The target was a short chain dehydrogenase.

Target sequence: MIGLYQPGYGVYAATKAAVEAMTHILAKELGSRRITVNAVAPGPVETRLFLEGKSEQQVRAIAAMNPFGRLGQPDDIAGIVAFLTGRDGGWVNGQVIRANGGVV

Starting minibinder sequence: GDDDDDDDNSIVFLLFDDDGEFPPFEASLSRGRARRLLVFSPETGRLTFYRRPRNGRRFRPLAVAPSPIETAAELLAVAREFLAAAEAQ

The predicted pose of the binder on its target:
Amino acid sequence: MIGLYQPGYGVYAATKAAVEAMTHILAKELGSRRITVNAVAPGPVETRLFLEGKSEQQVRAIAAMNPFGRLGQPDDIAGIVAFLTGRDGGWVNGQVIRANGGVV
Amino acid sequence: GDDDDDDDNSIVFLLFDDDGEFPPFEASLSRGRARRLLVFSPETGRLTFYRRPRNGRRFRPLAVAPSPIETAAELLAVAREFLAAAEAQ
């Protein structure tokens, strides 16, 4: 049950490798134009679609897997995206960043 | 240029497990400088290109891959196509 929401149980491994390769390749290609390319992997985030079809107990079990004892929220992800696209994030390039509270 | 995103020299891929739920991030993401975002759903293989207008607060979907992405080669090709099309404008 808990693994049903994890990226690792579908096309997770193949798509992770695909995103990693794409991120590195595009970062190299666009570097001369001073354009950075990064990927963010949020893990489970509390959204209407994520909650759909799940009991409170199922959601609580997923949240309990996280070191912080909760699901991610959109604001948890927005901060890293804002950093990567802002002035302070310009040296981060070609990276795949898991921003998931440490669940993986 | 007015759509060239002079202040947005960054492309972010967001790996989001819930298909079609990107709008919940919209208000939060508008606080940053991101104007180009590729959202890829590992669960469904759906790739969507979003862009925020220069004077707008909201990301709008400008392109969606016509079929699920299943390989790295497909992802790269479609991402390049979306980004190239955006620059042509």
């Amino acid at each position: 049950m808990i693994g049903l929401y994890q990226p690792g149980y579908g096309v997770y491994a193949a798509t992770k490798a695909a995103v990693e390769a794409m991120t590195h390749i595009l970062a190299k290609e666009l570097g001369s134009r001073r354009i950075t390319v990064n990927a963010v992997a949020p893990g489970p985030v509390e959204t209407r679609l994520f909650l759909e079809g799940k009991s409170e107990q199922q959601v609580r079990a997923i949240a309990a897997m996280n070191p912080f004892g909760r699901l991610g929220q959109p604001d948890d992800i927005a901060g890293i995206v804002a950093f990567l696209t802002g002035r302070d994030g310009g040296w981060v390039n070609g990276q795949v960043i898991r921003a998931n509270g440490g669940v993986v | 240029g007015d759509d060239d995103d002079d202040d947005d020299n960054s492309i972010v891929f967001l790996l989001f497990d819930d298909d079609g739920e990107f709008p919940p991030f919209e208000a939060s993401l508008s606080r940053g400088r991101a104007r180009r975002l590729l959202v890829f759903s590992p669960e469904t293989g759906r790739l969507t290109f979003y862009r925020r207008p220069r004077n707008g607060r909201r990301f709008r979907p400008l392109a969606v891959a016509p079929s699920p992405i299943e390989t790295a080669a497909e992802l790269l090709a479609v991402a390049r196509e979306f980004l190239a099309a955006a620059e042509a404008q």

All structures and effects on binding described here were computed by a predictive model, and none was measured in a laboratory.

The first variant carried P24E, in the binder's first helix, where Pro24 had only grazed the target's Thr47 and Pro74. By the model's reckoning, it was a far stronger binder than the starting design, and it became the incumbent. Glu24 lay against target Thr47 and Arg48, forming a hydrogen bond to the arginine's backbone and a salt bridge to its side chain. Among other adjustments, binder Phe25 reached target Thr47, and binder Ser28 reached target Pro74. The new polar contacts probably drove the gain, although removing a proline may also have steadied the helix.

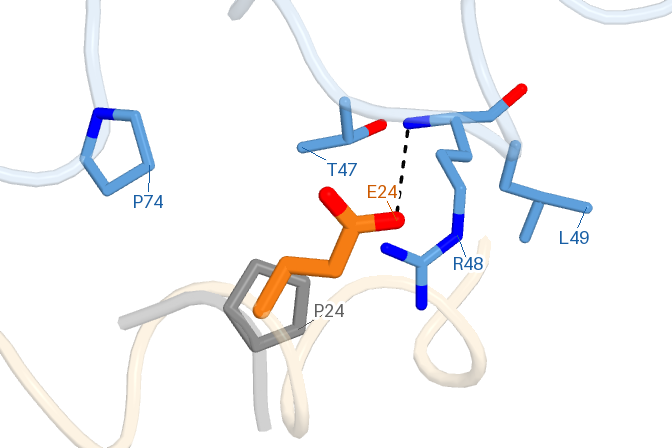
P24E is shown with the old side chain in gray, the new one in orange, and target Thr47, Arg48, Leu49 and Pro74 in blue. Each close-up shows one of several predicted models, with close polar atoms joined by dashes; the discussion ignores those that don't recur across predictions.

F13V altered the binder's first strand, where Phe13 had touched target Met22, Leu26, Val37 and Ala39 while pairing through its backbone with target Asn38 and Val40. With this mutation, predicted binding came out stronger than for the incumbent, and it was carried forward alongside P24E. Val13 kept the backbone pairing and the contacts with Met22 and Ala39. In the binder's second helix, Ala79 now met target Met22 and Leu83 met target Leu26, although binder Ser10 lost hydrogen bonds. The smaller side chain may have let that helix settle closer, and valine is also well suited to a strand.

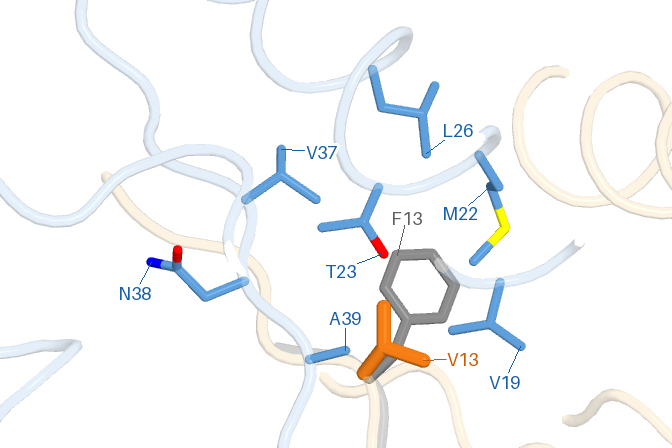
F13V is shown with target Val19, Met22, Thr23, Leu26, Val37, Asn38 and Ala39.

S10R replaced a serine in the same strand that had rested against target Thr85. Once it was introduced, the modelled binder became neither tighter nor weaker, and the incumbent stayed. Arg10 retained that contact and hydrogen-bonded to the backbone of target Leu84 and Gly86, while binder Asn9 met target Arg34. The cost of immobilizing a long, well-hydrated side chain may have offset the added bonds.

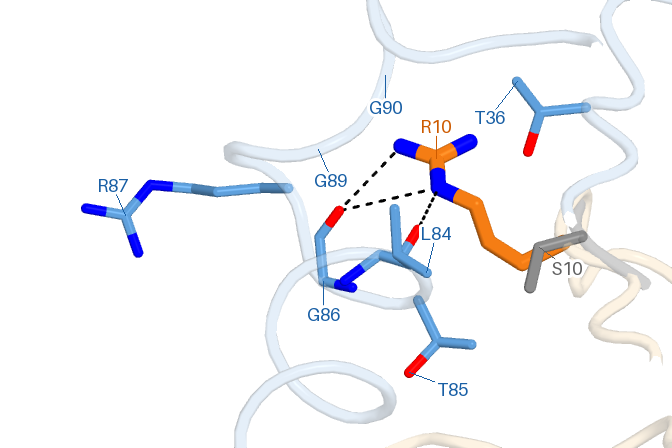
S10R is shown with target Thr36, Leu84, Thr85, Gly86, Arg87, Gly89 and Gly90.

F25Y added a hydroxyl to a ring in the binder's first helix that had contacted target Val45, Thr47, Pro74 and Ile77. Given this mutation, the model expected unaltered binding, so Phe25 was retained. Tyr25 touched the same residues except Thr47. Either aromatic ring apparently covered this largely nonpolar patch adequately.

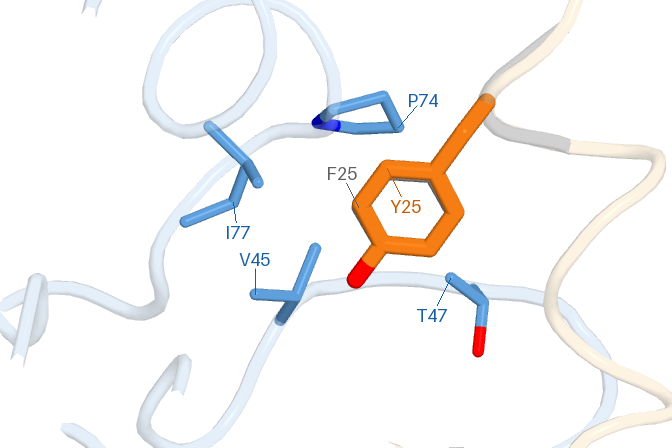
F25Y is shown with target Val45, Thr47, Pro74 and Ile77.

D6A removed a charge from the binder's acidic N-terminal loop, where Asp6 had no persistent contact with the target. With it in place, the binder matched the incumbent in predicted binding, and the mutation was set aside. Ala6 found no lasting partner either, which suggested that this position lay outside the working interface.

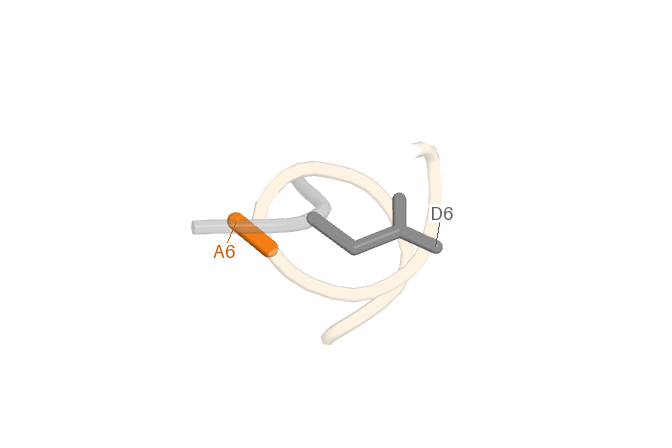
D6A is shown with no target residue near enough to be drawn.

L14A shortened a side chain in the binder's first strand that had only brushed target Val40, Ile77 and Val81. The predicted outcome for engagement of the target was a loss, and Leu14 stayed. Ala14 kept just a glancing contact with Val40. Such light contacts did not fully explain the result; leucine may have filled space beside the interface or supported the binder's own fold.

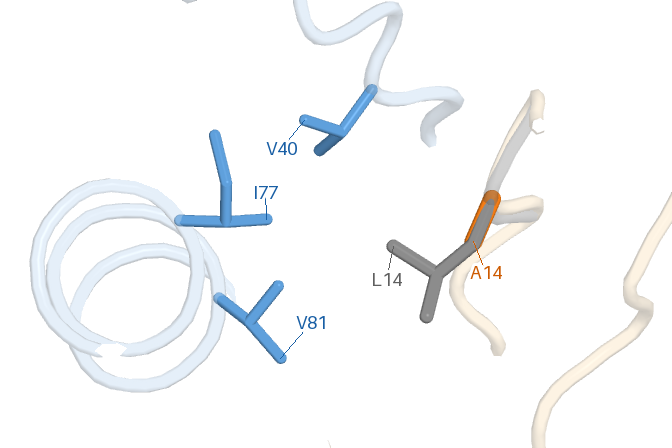
L14A is shown with target Val40, Ile77 and Val81.

E21I put a branched hydrocarbon in the binder's first helix, where Glu21 had hydrogen-bonded to target Thr47 and leaned on target Leu49. By the model's reckoning, this variant was a far weaker binder than the incumbent, and it was discarded. Ile21 lay against target Pro42, Val45, Thr47 and Ile77, and the whole binder shifted. The backbone of target Thr36 now paired with binder Val12 instead of Asn9. Losing a polar anchor while gaining a side chain attracted to the neighboring nonpolar patch plausibly pulled the strand out of register.

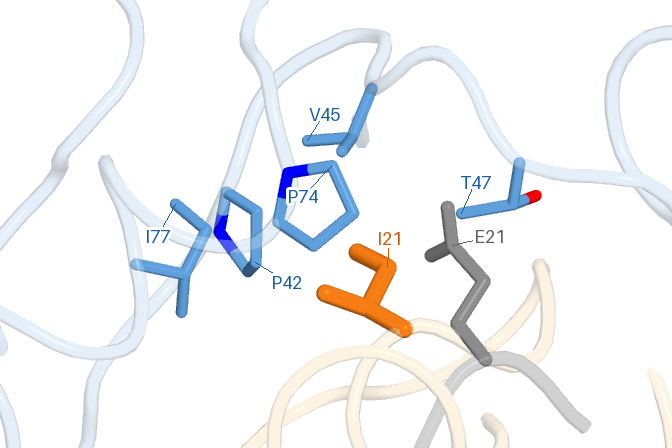
E21I is shown with target Pro42, Val45, Thr47, Pro74 and Ile77, with the old binder superimposed on the new pose.

S10T added a methyl group to the binder serine that sat against target Thr85. With this mutation, computed binding came out about equal to that of the incumbent, which was kept. Thr10 made the same contact, so the extra methyl seemed to find nothing useful to do.

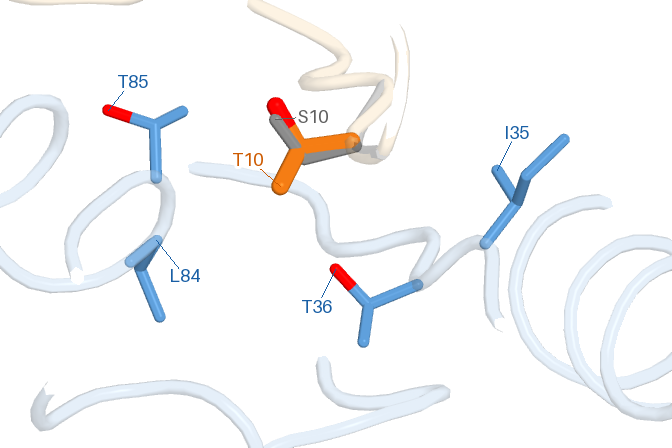
S10T is shown with target Ile35, Thr36, Leu84 and Thr85.

E21Q exchanged the carboxylate of binder Glu21, the partner of target Thr47 and Leu49, for a neutral amide. Once it was introduced, the binder was predicted to hold neither more nor less tightly, and Glu21 remained. Gln21 preserved the hydrogen bond to Thr47 and touched both target residues. Set beside the isoleucine variant, this implied that shape and hydrogen bonding mattered more here than negative charge.

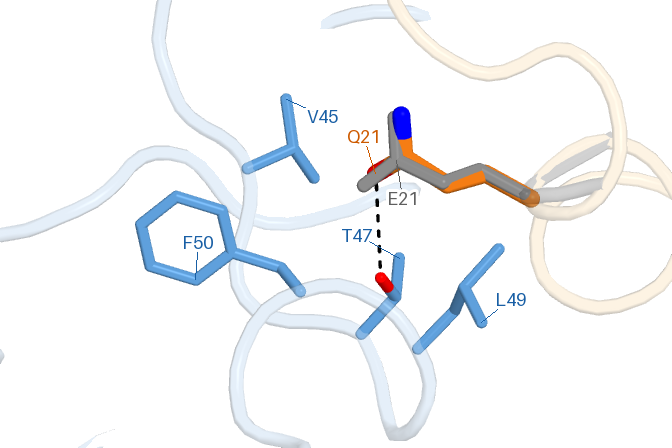
E21Q is shown with target Val45, Thr47, Leu49 and Phe50.

R33Q neutralized a binder loop arginine that had skimmed target Thr85 and Gly86. Given this change, the model expected much the same binding, and the incumbent stood. Gln33 touched the same residues just as lightly, consistent with a peripheral position whose charge contributed little.

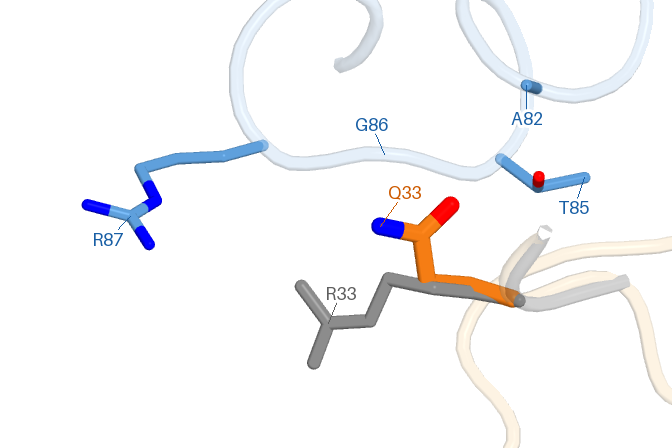
R33Q is shown with target Ala82, Thr85, Gly86 and Arg87.

L83I moved the branch point of a side chain in the binder's second helix that had contacted target Leu26. With isoleucine in place, the modelled binder matched the incumbent and did not replace it. Ile83 still met Leu26, although binder Ile11 lost its contact with target Val37. The site appeared to accept either aliphatic shape.

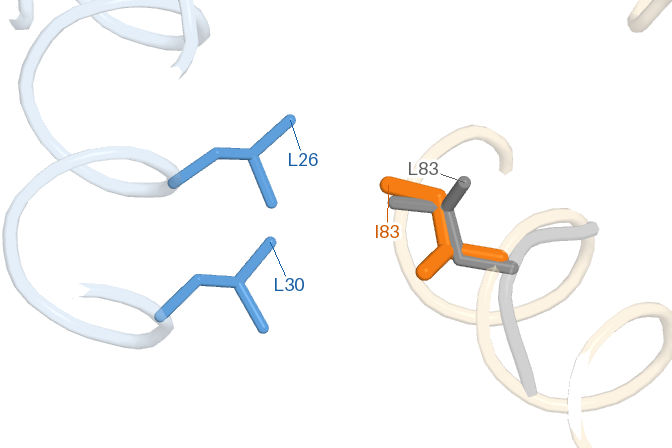
L83I is shown with target Leu26 and Leu30.

F40N placed a small polar residue in the binder's second strand, where Phe40 had covered target Thr15 and Val19. The computed outcome was a loss of binding, so the phenylalanine was retained. Asn40 scarcely reached either residue. A short amide probably could not replace the broad nonpolar surface that the ring had laid against this target helix.

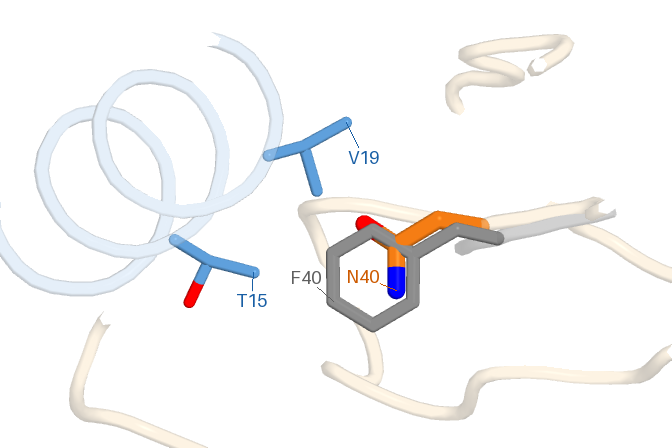
F40N is shown with target Thr15 and Val19.

N9Y introduced a ring just before the binder's first strand, where Asn9 had formed a backbone hydrogen bond with target Thr36. By the model's reckoning, the variant was as good a binder as the incumbent, which stayed. Tyr9 made the same bond. Because the interaction belonged to the main chain, the identity of the side chain presumably mattered little.

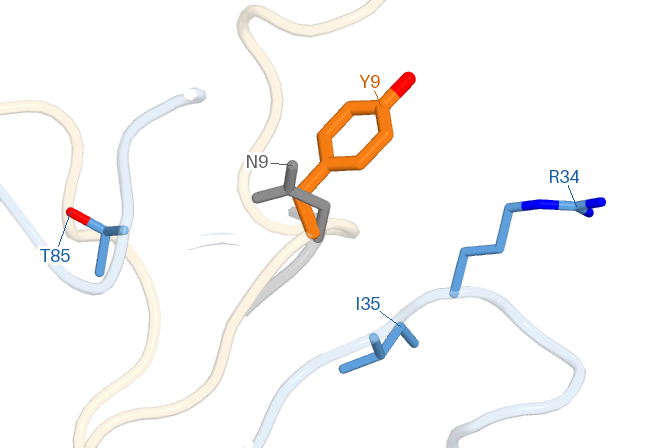
N9Y is shown with target Arg34, Ile35 and Thr85.

E21L substituted leucine for the binder glutamate that had bonded to target Thr47 and touched target Leu49. With this mutation, predicted binding came out far weaker than for the incumbent, and the variant was dropped. Leu21 settled against target Pro42, Val45, Thr47, Pro74 and Ile77. The binder moved, its Asn9 lost the pairing with target Thr36, and its Val12 paired with target Asn38. As with isoleucine, extra nonpolar contact came with a displaced strand, strengthening the inference that the hydrogen bond made by glutamate or glutamine helped position the binder.

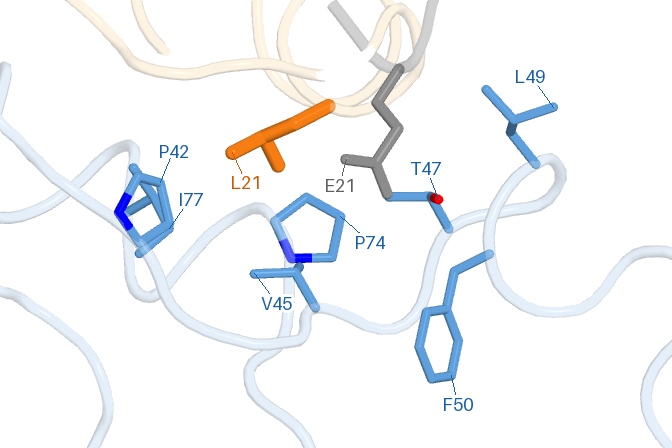
E21L is shown with target Pro42, Val45, Thr47, Leu49, Phe50, Pro74 and Ile77.

E87D shortened an acidic side chain in the binder's second helix that had formed a salt bridge with the target's Arg33. Once it was introduced, modelled binding became neither tighter nor weaker, and Glu87 was kept. Asp87 maintained the bridge, perhaps because the flexible arginine could accommodate the shorter reach.

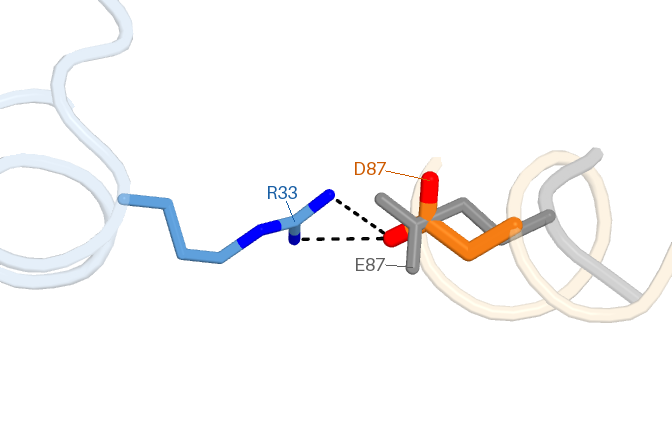
E87D is shown with target Arg33.

S28A removed a hydroxyl from the binder's first helix, where Ser28 had touched target Pro74 and Asp75 and hydrogen-bonded to the latter. Given this mutation, the model expected no change in binding, and the incumbent remained. Ala28 kept the contacts without the hydrogen bond. That bond was apparently worth little, as is common where water can serve as an alternative partner.

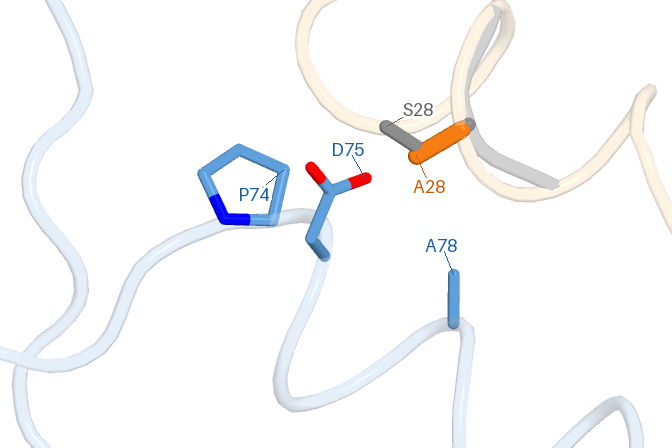
S28A is shown with target Pro74, Asp75 and Ala78.

R33K exchanged one basic residue for another at binder Arg33, which had made only faint contact with target Thr85 and Gly86. With lysine in place, the binder was predicted to equal the incumbent, and the mutation was not adopted. Lys33 lay near the similarly charged target Arg87. Any repulsion seemed small, possibly because solvent screened the charges.

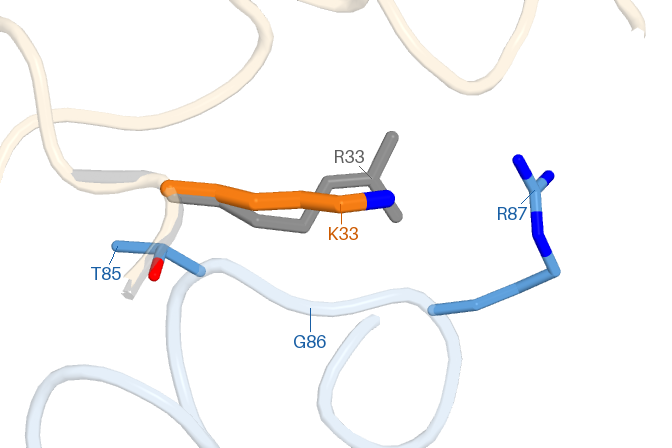
R33K is shown with target Thr85, Gly86 and Arg87.

R31K made the same exchange in the binder's first helix, where Arg31 had formed a salt bridge with target Asp75. The predicted outcome for engagement of the target was no change, so Arg31 stayed. Lys31 formed the bridge too, suggesting that either positive group could serve.

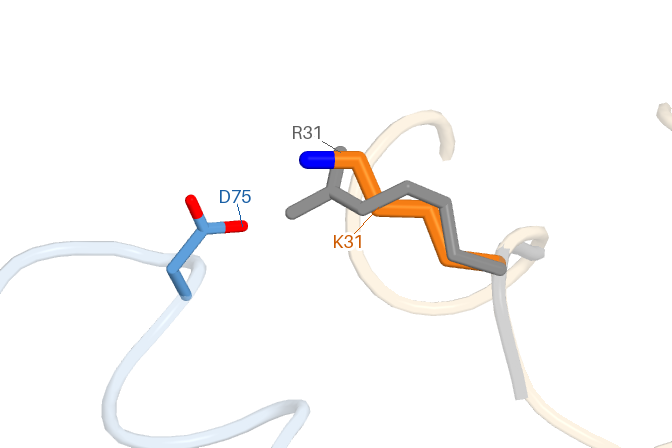
R31K is shown with target Asp75.

L75M introduced an unbranched side chain into the binder's second helix, where Leu75 had nestled against target Ala18, Val19 and Met22. By the model's reckoning, the variant bound as well as the incumbent, which was retained. Met75 kept these contacts. Elsewhere, binder Asp17 and Glu43 reached target Tyr12, binder Pro42 moved from target Thr15 to Lys16, and binder Leu83 left target Leu26. Methionine seemed to fill the same nonpolar role, and the surrounding changes brought no evident net benefit.

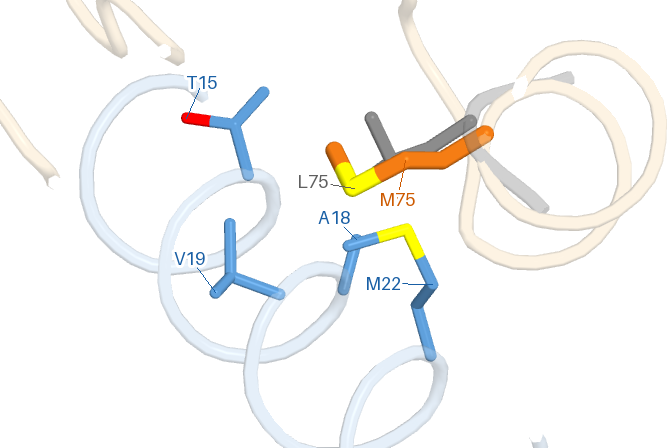
L75M is shown with target Thr15, Ala18, Val19 and Met22.

The best design overall combined P24E and F13V. It was predicted to bind far better than the starting design, and its interface was modelled with confidence.

Final binder sequence: GDDDDDDDNSIVVLLFDDDGEFPEFEASLSRGRARRLLVFSPETGRLTFYRRPRNGRRFRPLAVAPSPIETAAELLAVAREFLAAAEAQ

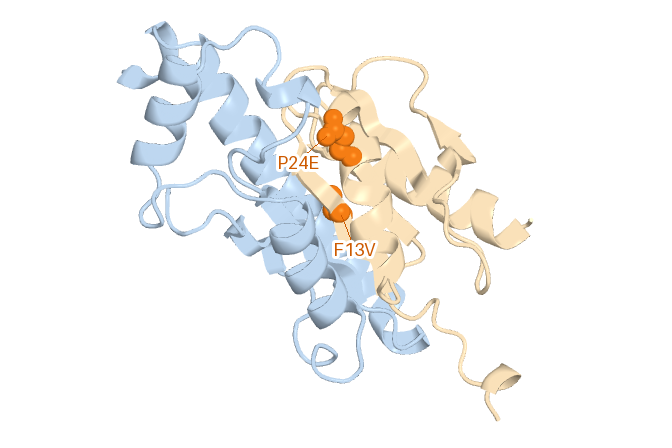
The whole final complex is shown with the target in pale blue, the binder in pale orange, and the side chains changed by P24E and F13V as orange spheres.

Taken together, the predictions favored a binder whose backbone, at residues 9, 11, 13 and 15, paired with the target strand at Thr36, Asn38 and Val40, with nonpolar side chains on either side. On the binder, compact valine was preferred to phenylalanine at 13, yet smaller was not generally better: leucine was preferred to alanine at 14, and phenylalanine to asparagine at 40. Either aromatic residue tested served at binder position 25, as did leucine or methionine at 75 and leucine or isoleucine at 83, the last two facing the target helix that included Ala18 through Leu26.

Around target Thr47 and Arg48, the predictions favored polar partners, with glutamate at binder position 24 and glutamate or glutamine at 21. In the final model, Glu24 retained its hydrogen bond to the Arg48 backbone, which appeared more persistent than its salt bridge. The bridges from binder position 31 to target Asp75 and from binder position 87 to target Arg33 tolerated exchanges that preserved charge, while the mutations tried at binder positions 6, 9, 10, 28 and 33 made little predicted difference. The changes to avoid, on this computed evidence, were stripping nonpolar bulk from binder positions 14 and 40 and, above all, placing an aliphatic residue at 21, where added contact came with a shift of the whole binder.